Q: The target is the T9SS type A sorting domain-containing protein from Coprobacter, possibly just one domain of it: MRIFSRDHRIVVIAENPVRLDIYNVDGKLVHSGQNIFGRNEVSVPTGNYVVKVTGENGKNFSLKITVS

The starting antibody Fv, numbered sequentially along each chain, is: VH: EVQLVESGAEVKKPGASVKVSCKASGYTFTKYDIHWVRQAPGQRLEWMGWIDPKSGEAKYSQKFQDRVTITRDTSASTAYMELSSLRSEDTAIYYCARDFSEDDDDEEPTYWGEFGYWGQGTLVTVSS VL: QSALTQPASVSGSPGQSITISCTGTSSDVGRLLFLSWFQQHPGKAPKLMLYDESERPSGVSSRFSGSKSGNTASLTISGLQAEDEADYYCSSFLSMNNFVFGGGTKLTVL

In silico complex, binder last:
């Protein structure tokens, strides 16, 4: 799986289906998707975000992404 | 092995400033954010802020934003927290902490905001 | 300030199980996002025992388990041992400028 920012977007490339939750600097959920697979792009304003990924086997992680 | 080694204890007078260092080793310093957390004697842990060591961007809790500055020196793999206008209630142990990761491998996922590795703590005593 | 509420103390005998609660009482704190549990022995730094509600870091005993229901998270320690005597804190993400810790629970093993 790869997660990065490009051109005011958060890009998620998932090789297996995942749940994706994106929180803004205020801790508000600004995007949520289930069964995310392949290349997905989320347009968001410039700023910091926390991206939480939940896998099918309960494997979770979260990372800070800076969108510019 | 991830290690965070903090500077030694400090004794300060009210109105002074203190700068605590946190030297990181055992990983790529710029890959993970550093958080600062303090604990007054017999009190709960209190989050102060974080720094992104790659960009140098820092964010602070509302309580400390007027008095705290968090910085880093990437060539020294070291983060710093400076607290100004010290008061007696600022007497506390100051910790640096890094985001958790299961392995030290750069390919492992990060768990941002999950404080997995801690410095040993720096006692700052503010007395008149 | 937003608060995570924990009992001040809990006690148990060796071999027993105990549960420590962590309750967020406001809409922001009650979300319990990225909930973590820390063990702290006197004079030592906190140690991460559980992350994301119930996940254990490598090296943490399976005697430590976590769950969440509504606005309350629970840390359960089974098979109590003398070395489990410590302070325990929960923490939660509120925003990128605000993480909160519970008031702490002193566990005594009798």
């Amino acid at each position: 799986m790869r997660i990065f920012s490009r051109d005011h977007r958060i890009v998620v490339i998932a090789e297996n289906p995942v749940r994706l939750d994106i929180y803004n600097v205020d801790g508000k959920l600004v995007h949520s998707g289930q069964n995310i697979f392949g290349r997905n792009e989320v347009s968001v304003p410039t700023g910091n975000y926390v991206v939480k990924v939940t896998g099918e086997n309960g494997k979770n992680f979260s990372l800070k992404i800076t969108v510019s | 092995e991830v290690q965070l080694v903090e500077s030694g204890a400090e004794v300060k007078k009210p109105g002074a400033s203190v700068k605590v260092s946190c030297k990181a080793s055992g990983y790529t310093f710029t890959k993970y954010d550093i958080h600062w957390v303090r604990q007054a004697p017999g009190q709960r842990l209190e989050w102060m802020g974080w720094i992104d060591p790659k960009s140098g961007e820092a964010k602070y809790s509302q309580k400390f934003q007027d008095r705290v500055t968090i910085t880093r020196d990437t060539s020294a793999s070291t983060a710093y927290m400076e607290l100004s206008s010290l008061r007696s209630e600022d007497t506390a142990i100051y910790y640096c902490a890094r985001d958790f990761s299961e392995d030290d491998d750069d390919e492992e996922p990060t768990y941002w905001g999950e404080f997995g590795y801690w410095g040993q703590g720096t006692l700052v005593t503010v007395s008149s | 300030q937003s608060a995570l509420t924990q009992p001040a103390s809990v006690s148990g005998s060796p071999g027993q199980s105990i549960t420590i609660s962590c309750t967020g009482t406001s809409s922001d704190v009650g979300r319990l996002l990225f909930l973590s549990w820390f063990q702290q022995h006197p004079g030592k730094a906190p140690k991460l025992m559980l992350y994301d509600e119930s996940e254990r870091p490598s090296g943490v005993s399976s005697r430590f388990s976590g769950s969440k229901s509504g606005n309350t998270a629970s840390l359960t320690i089974s098979g109590l041992q003398a070395e489990d005597e410590a302070d325990y804190y929960c923490s939660s993400f509120l925003s990128m400028n605000n993480f909160v810790f519970g008031g702490g629970t002193k566990l005594t093993v009798l």

A: Every structure and outcome here is a prediction, with no experiment behind it.

Q: What does mutating light serine 95 to proline do? This CDR-L3 serine rests against target Asp26.

A: It is predicted to be severely damaging, so the starting design remains the parent. No reliable binding mode emerges. Proline may force the loop out of shape.

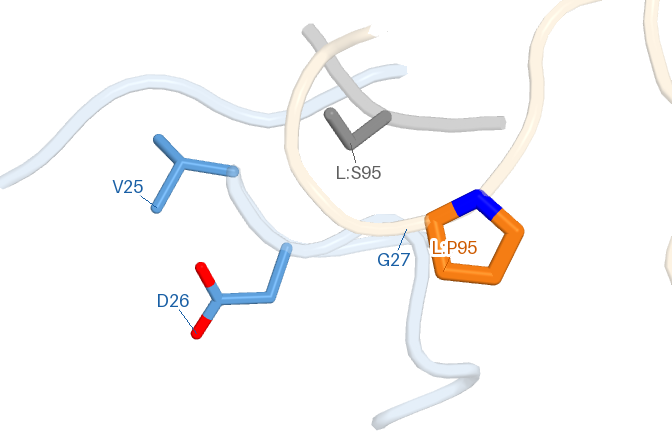
Light serine 95 to proline, overlaid on the parent's pose near target Val25, Asp26 and Gly27, with the old side chain gray, the new orange and the target blue. These views use one predicted model apiece and draw its polar contacts as dashes; the text goes by what most predictions agree on, which may be fewer bonds.

Q: And light serine 95 to lysine, with heavy aspartate 33 to glutamate? That CDR-H1 aspartate forms a salt bridge with target Lys64.

A: Predicted affinity falls sharply, and the complex is uncertain. Both sites may suit short side chains, though either mutation could be responsible.

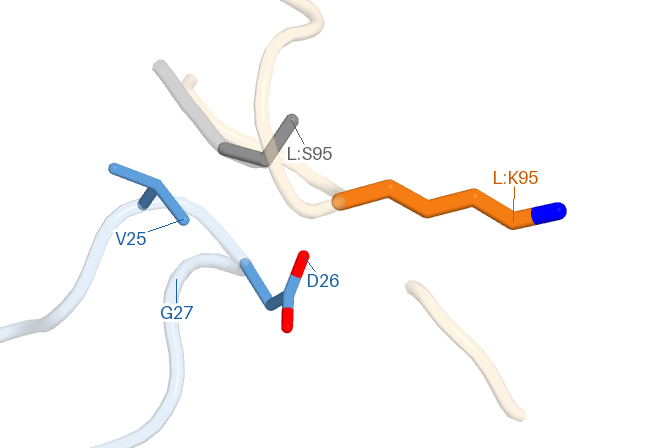
Light serine 95 to lysine, overlaid on the parent's pose near target Val25, Asp26 and Gly27.

Q: Light Arg31 in CDR-L1 hydrogen-bonds to the target Gly27 backbone, while light Leu94 grazes target Asp26 and Gly27. What about arginine 31 to tyrosine with leucine 94 to phenylalanine?

A: Predicted binding is reduced. Light Tyr31 finds no stable contact, light Phe94 stays peripheral, and light Phe93 loses target Val50. The new rings may disturb neighboring packing.

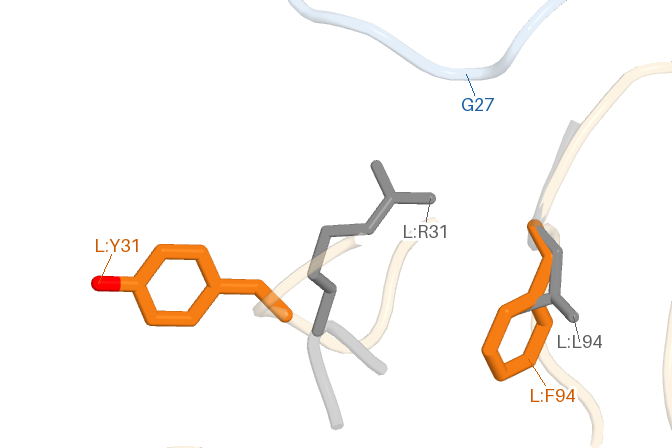
Light arginine 31 to tyrosine and leucine 94 to phenylalanine, near target Gly27.

Q: Light Met96 shares a backbone hydrogen bond with target Val25 and packs against it, Asn48, Tyr49, Val50 and Lys64. What follows from methionine 96 to threonine?

A: This is predicted to impair binding greatly, leaving no dependable pose. A short, branched threonine probably cannot cover the surface that flexible methionine does.

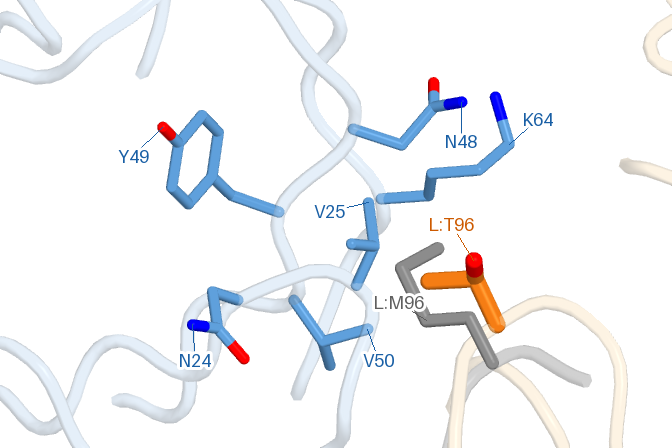
Light methionine 96 to threonine, with target Asn24, Val25, Asn48, Tyr49, Val50 and Lys64.

Q: In CDR-H3, heavy Thr110 pairs backbones with target Ser62. Heavy Tyr111 lies against target Asn60 and Phe61, hydrogen-bonding to the former's backbone. How does threonine 110 to aspartate with tyrosine 111 to proline fare?

A: Predicted affinity falls. Both new residues only skim the target, and the backbone bond disappears, perhaps because proline distorts the loop. Light Asp52 loses target Lys52 and Asn60, which light Glu53 and Glu55 respectively pick up.

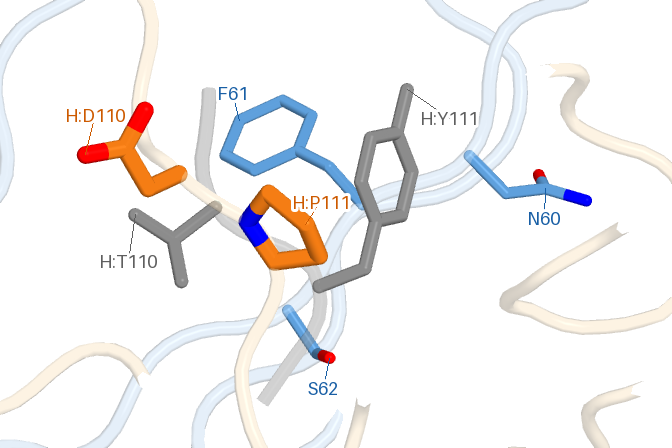
Heavy threonine 110 to aspartate and tyrosine 111 to proline, beside target Asn60, Phe61 and Ser62.

Q: What about heavy tyrosine 111 to asparagine, with heavy glutamate 108 to tyrosine? The glutamate has no lasting target contact.

A: The pair is predicted to be advantageous and becomes the parent. Heavy Tyr108 packs against target Phe61, while heavy Asn111 only brushes target Asn60, Phe61 and Ser62. An aromatic ring may meet Phe61 better from position 108, though neither mutation is assessed alone.

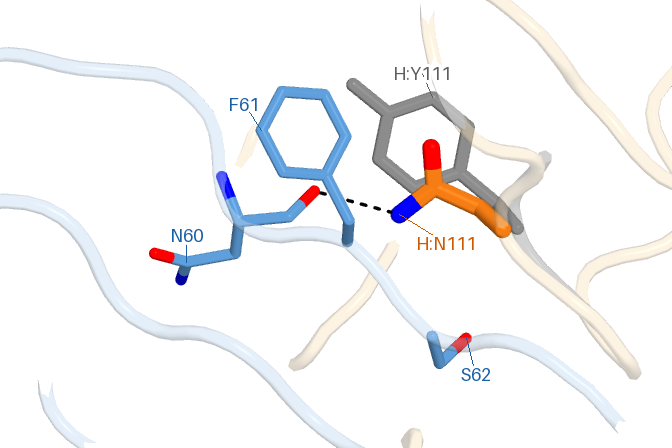
Heavy tyrosine 111 to asparagine, beside target Asn60, Phe61 and Ser62.

Q: Heavy Glu57 in CDR-H2 hydrogen-bonds to target Asn48. Heavy Trp112 covers target Val50, Leu63 and Lys64, and its backbone bonds to target Ser62. What do glutamate 57 to lysine and tryptophan 112 to valine do?

A: Predicted binding is greatly reduced. Heavy Lys57 makes no consistent contact, and heavy Val112 touches target Val50 and Ser62 without the hydrogen bonds. Heavy Tyr108 gains target Arg2 and Ile3, which apparently cannot offset these losses.

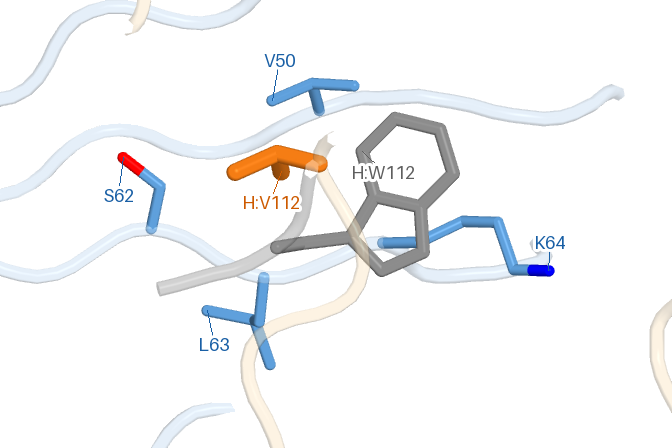
Heavy tryptophan 112 to valine, against target Val50, Ser62, Leu63 and Lys64.

Q: And heavy aspartate 33 to arginine, with light tyrosine 51 to arginine? The aspartate pairs with target Lys64, and the framework tyrosine just reaches target Lys59 and Asn60.

A: Predicted affinity falls steeply, with no trustworthy arrangement. Both arginines would sit near target lysines, so repulsion is plausible.

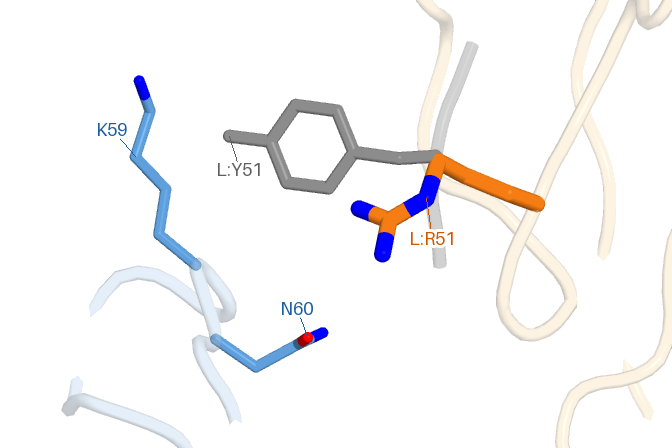
Light tyrosine 51 to arginine, near target Lys59 and Asn60.

Q: How about heavy aspartate 33 to asparagine with heavy tryptophan 112 to leucine? Both original residues contact target Lys64.

A: The combination is predicted to be highly damaging, and docking is uncertain. Asparagine lacks the charge and leucine the broad ring, so target Lys64 may lose two kinds of support.

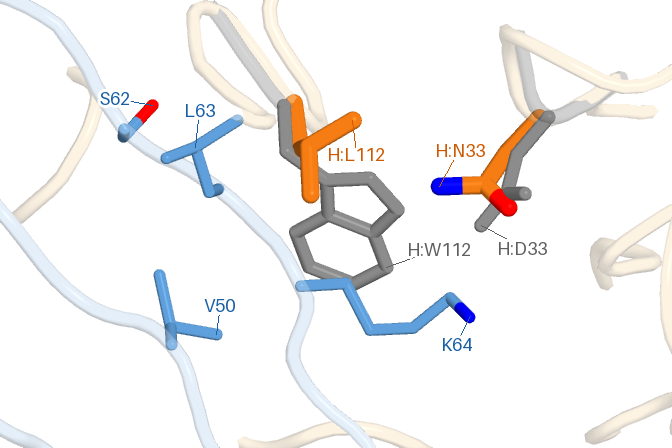
Heavy aspartate 33 to asparagine and tryptophan 112 to leucine, overlaid on the parent's pose by target Val50, Ser62, Leu63 and Lys64.

Q: Light Asp52 in CDR-L2 forms a salt bridge with target Lys52 and a hydrogen bond with target Asn60. What about aspartate 52 to asparagine, plus the lightly engaged heavy asparagine 111 to isoleucine?

A: Together they are predicted to impair binding. Heavy Ile111 packs against target Phe61, and light Asn52 touches target Asn60 but keeps neither polar bond. Losing the charge is a likely contributor.

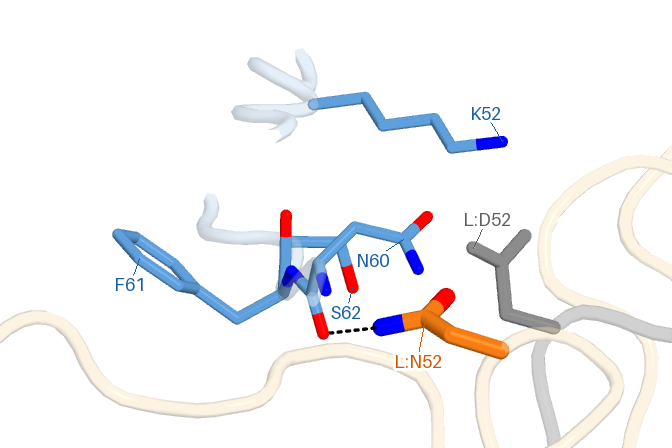
Light aspartate 52 to asparagine, with target Lys52, Asn60, Phe61 and Ser62.

Q: What happens with heavy tryptophan 112 to leucine and light methionine 96 to arginine? Both originals pack against target Val50 and Lys64.

A: Predicted binding is heavily reduced, and no convincing complex forms. The pair would shrink the nonpolar cover over target Val50 and put positive charge near target Lys64, both probably unfavorable.

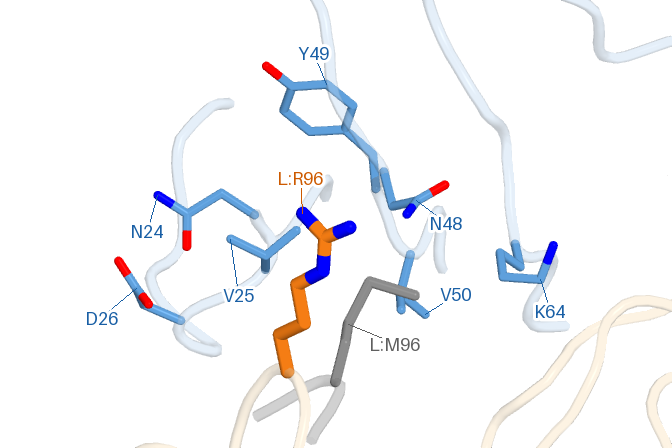
Light methionine 96 to arginine, overlaid on the parent's pose among target Asn24, Val25, Asp26, Asn48, Tyr49, Val50 and Lys64.

Q: And heavy aspartate 33 to serine with heavy glutamate 57 to arginine, changing the partners of target Lys64 and Asn48?

A: A large fall in affinity is predicted, with the pose unresolved. Removing two acids and adding a base probably suits the region around target Lys64 poorly.

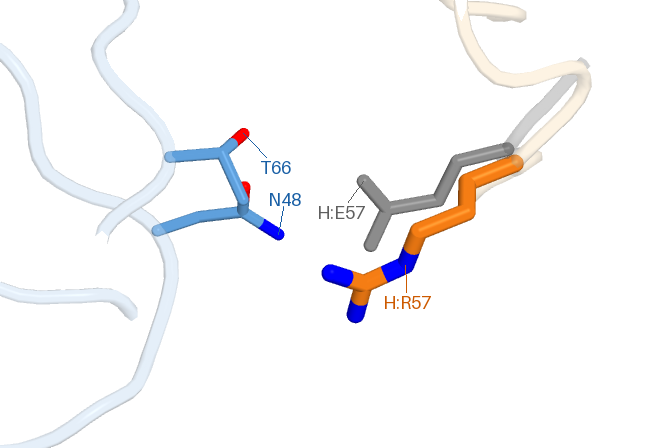
Heavy glutamate 57 to arginine, overlaid on the parent's pose near target Asn48 and Thr66.

Q: Heavy Asp33 and light Asp52 pair with target Lys64 and Lys52. What about heavy aspartate 33 to tryptophan with light aspartate 52 to lysine?

A: This mutant is predicted to be very damaging and has no credible placement. Neither replacement can form a salt bridge with lysine, and light Lys52 may repel target Lys52.

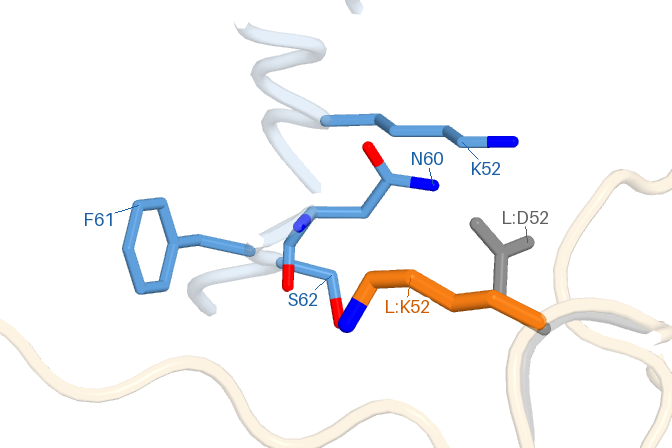
Light aspartate 52 to lysine, overlaid on the parent's pose by target Lys52, Asn60, Phe61 and Ser62.

Q: What does light leucine 94 to valine do alone? The leucine makes only glancing contact with target Asp26 and Gly27.

A: Predicted affinity rises, and this mutant becomes the parent. Valine touches the same residues just as faintly, so the contacts do not explain the gain.

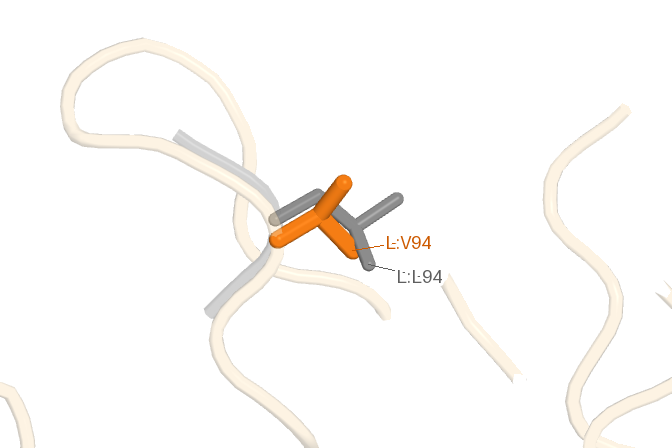
Light leucine 94 to valine, with no target residue close enough to draw.

Q: Light Arg31 bonds to target Gly27, and light Phe34 packs against target Tyr23, Val50, Lys52 and Ser62. How do arginine 31 to glutamine and phenylalanine 34 to leucine fare?

A: Predicted binding is essentially unchanged, and the parent stays. Light Gln31 grazes target Gly27, and light Leu34 keeps only target Ser62. Light Glu55 newly packs against target Asn60, which may partly compensate.

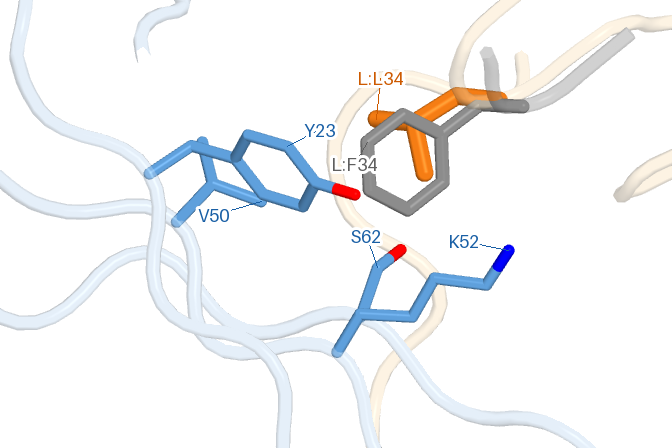
Light phenylalanine 34 to leucine, with target Tyr23, Val50, Lys52 and Ser62.

Q: What about heavy proline 109 to serine with light glutamate 55 to phenylalanine? The proline rests on target Phe61, and the glutamate skims target Gly58 and Asn60.

A: Predicted binding is improved, making this the parent. Light Phe55 packs against target Gly58, whose lack of a side chain may let a ring approach. Heavy Ser109 hardly touches target Phe61, but heavy Tyr108 gains target Met1, Arg2 and a hydrogen bond to the Ile3 backbone. Serine may free the loop, though either mutation could account for the gain.

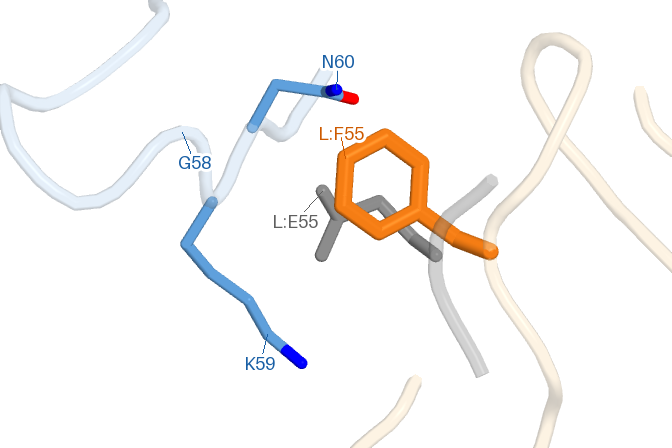
Light glutamate 55 to phenylalanine, by target Gly58, Lys59 and Asn60.

Q: Heavy Tyr108 now contacts target Met1, Arg2, Ile3, Phe61 and Leu63, and light Phe34 covers target Tyr23, Val50 and Lys52. What about tyrosine 108 to phenylalanine with phenylalanine 34 to valine?

A: The pair is predicted to be damaging. Heavy Phe108 keeps the packing but loses the hydrogen bond to target Ile3, and light Val34 has no stable contact. Heavy Asp52 and light Phe93 and Met96 also shed some packing. The missing hydroxyl, the small valine or both may be responsible.

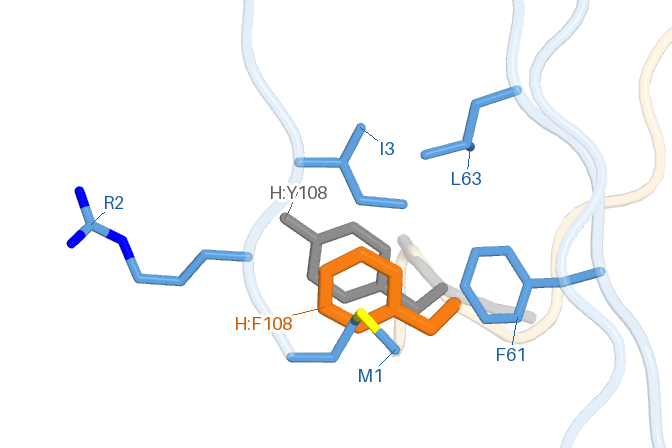
Heavy tyrosine 108 to phenylalanine, against target Met1, Arg2, Ile3, Phe61 and Leu63.

Q: Which design is best overall?

A: The current parent, carrying heavy Tyr108, Ser109 and Asn111 with light Phe55 and Val94. Its predicted binding is greatly improved over the start, and its interface is modelled with confidence: VH: EVQLVESGAEVKKPGASVKVSCKASGYTFTKYDIHWVRQAPGQRLEWMGWIDPKSGEAKYSQKFQDRVTITRDTSASTAYMELSSLRSEDTAIYYCARDFSEDDDDEYSTNWGEFGYWGQGTLVTVSS VL: QSALTQPASVSGSPGQSITISCTGTSSDVGRLLFLSWFQQHPGKAPKLMLYDESFRPSGVSSRFSGSKSGNTASLTISGLQAEDEADYYCSSFVSMNNFVFGGGTKLTVL

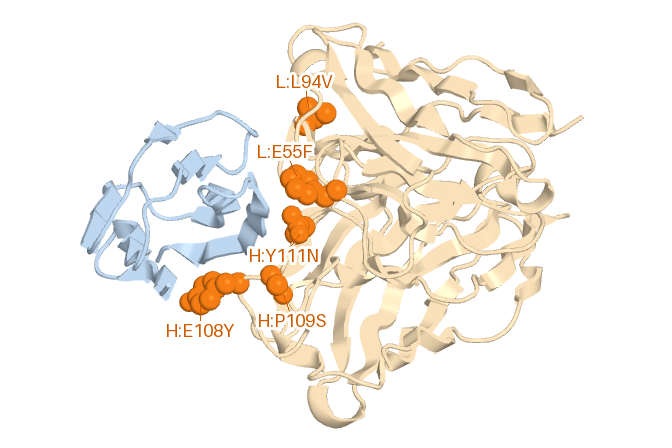
The final complex, with the target pale blue, the binder pale orange and side chains that differ from the start as orange spheres.

Q: What does this target want from a binder?

A: The predictions favor acids facing its lysines: heavy Asp33 and Asp52 at target Lys64, and light Asp52 at target Lys52. They favor large nonpolar side chains over target Val50, namely heavy Trp112 and light Met96, with backbone bonds to target Ser62 and Val25. At the edges they favor heavy Tyr108, reaching target Phe61 and Ile3, light Phe55 at target Gly58, and compact light Val94 and Ser95 near target Asp26. Light positions 31 and 34 allow some change.

They disfavor positive charge near the target's lysines, shrinking heavy Trp112 or light Met96, and proline at light 95 or possibly heavy 111. Most of this rests on paired mutations; only light positions 94, 95 and 96 are changed alone.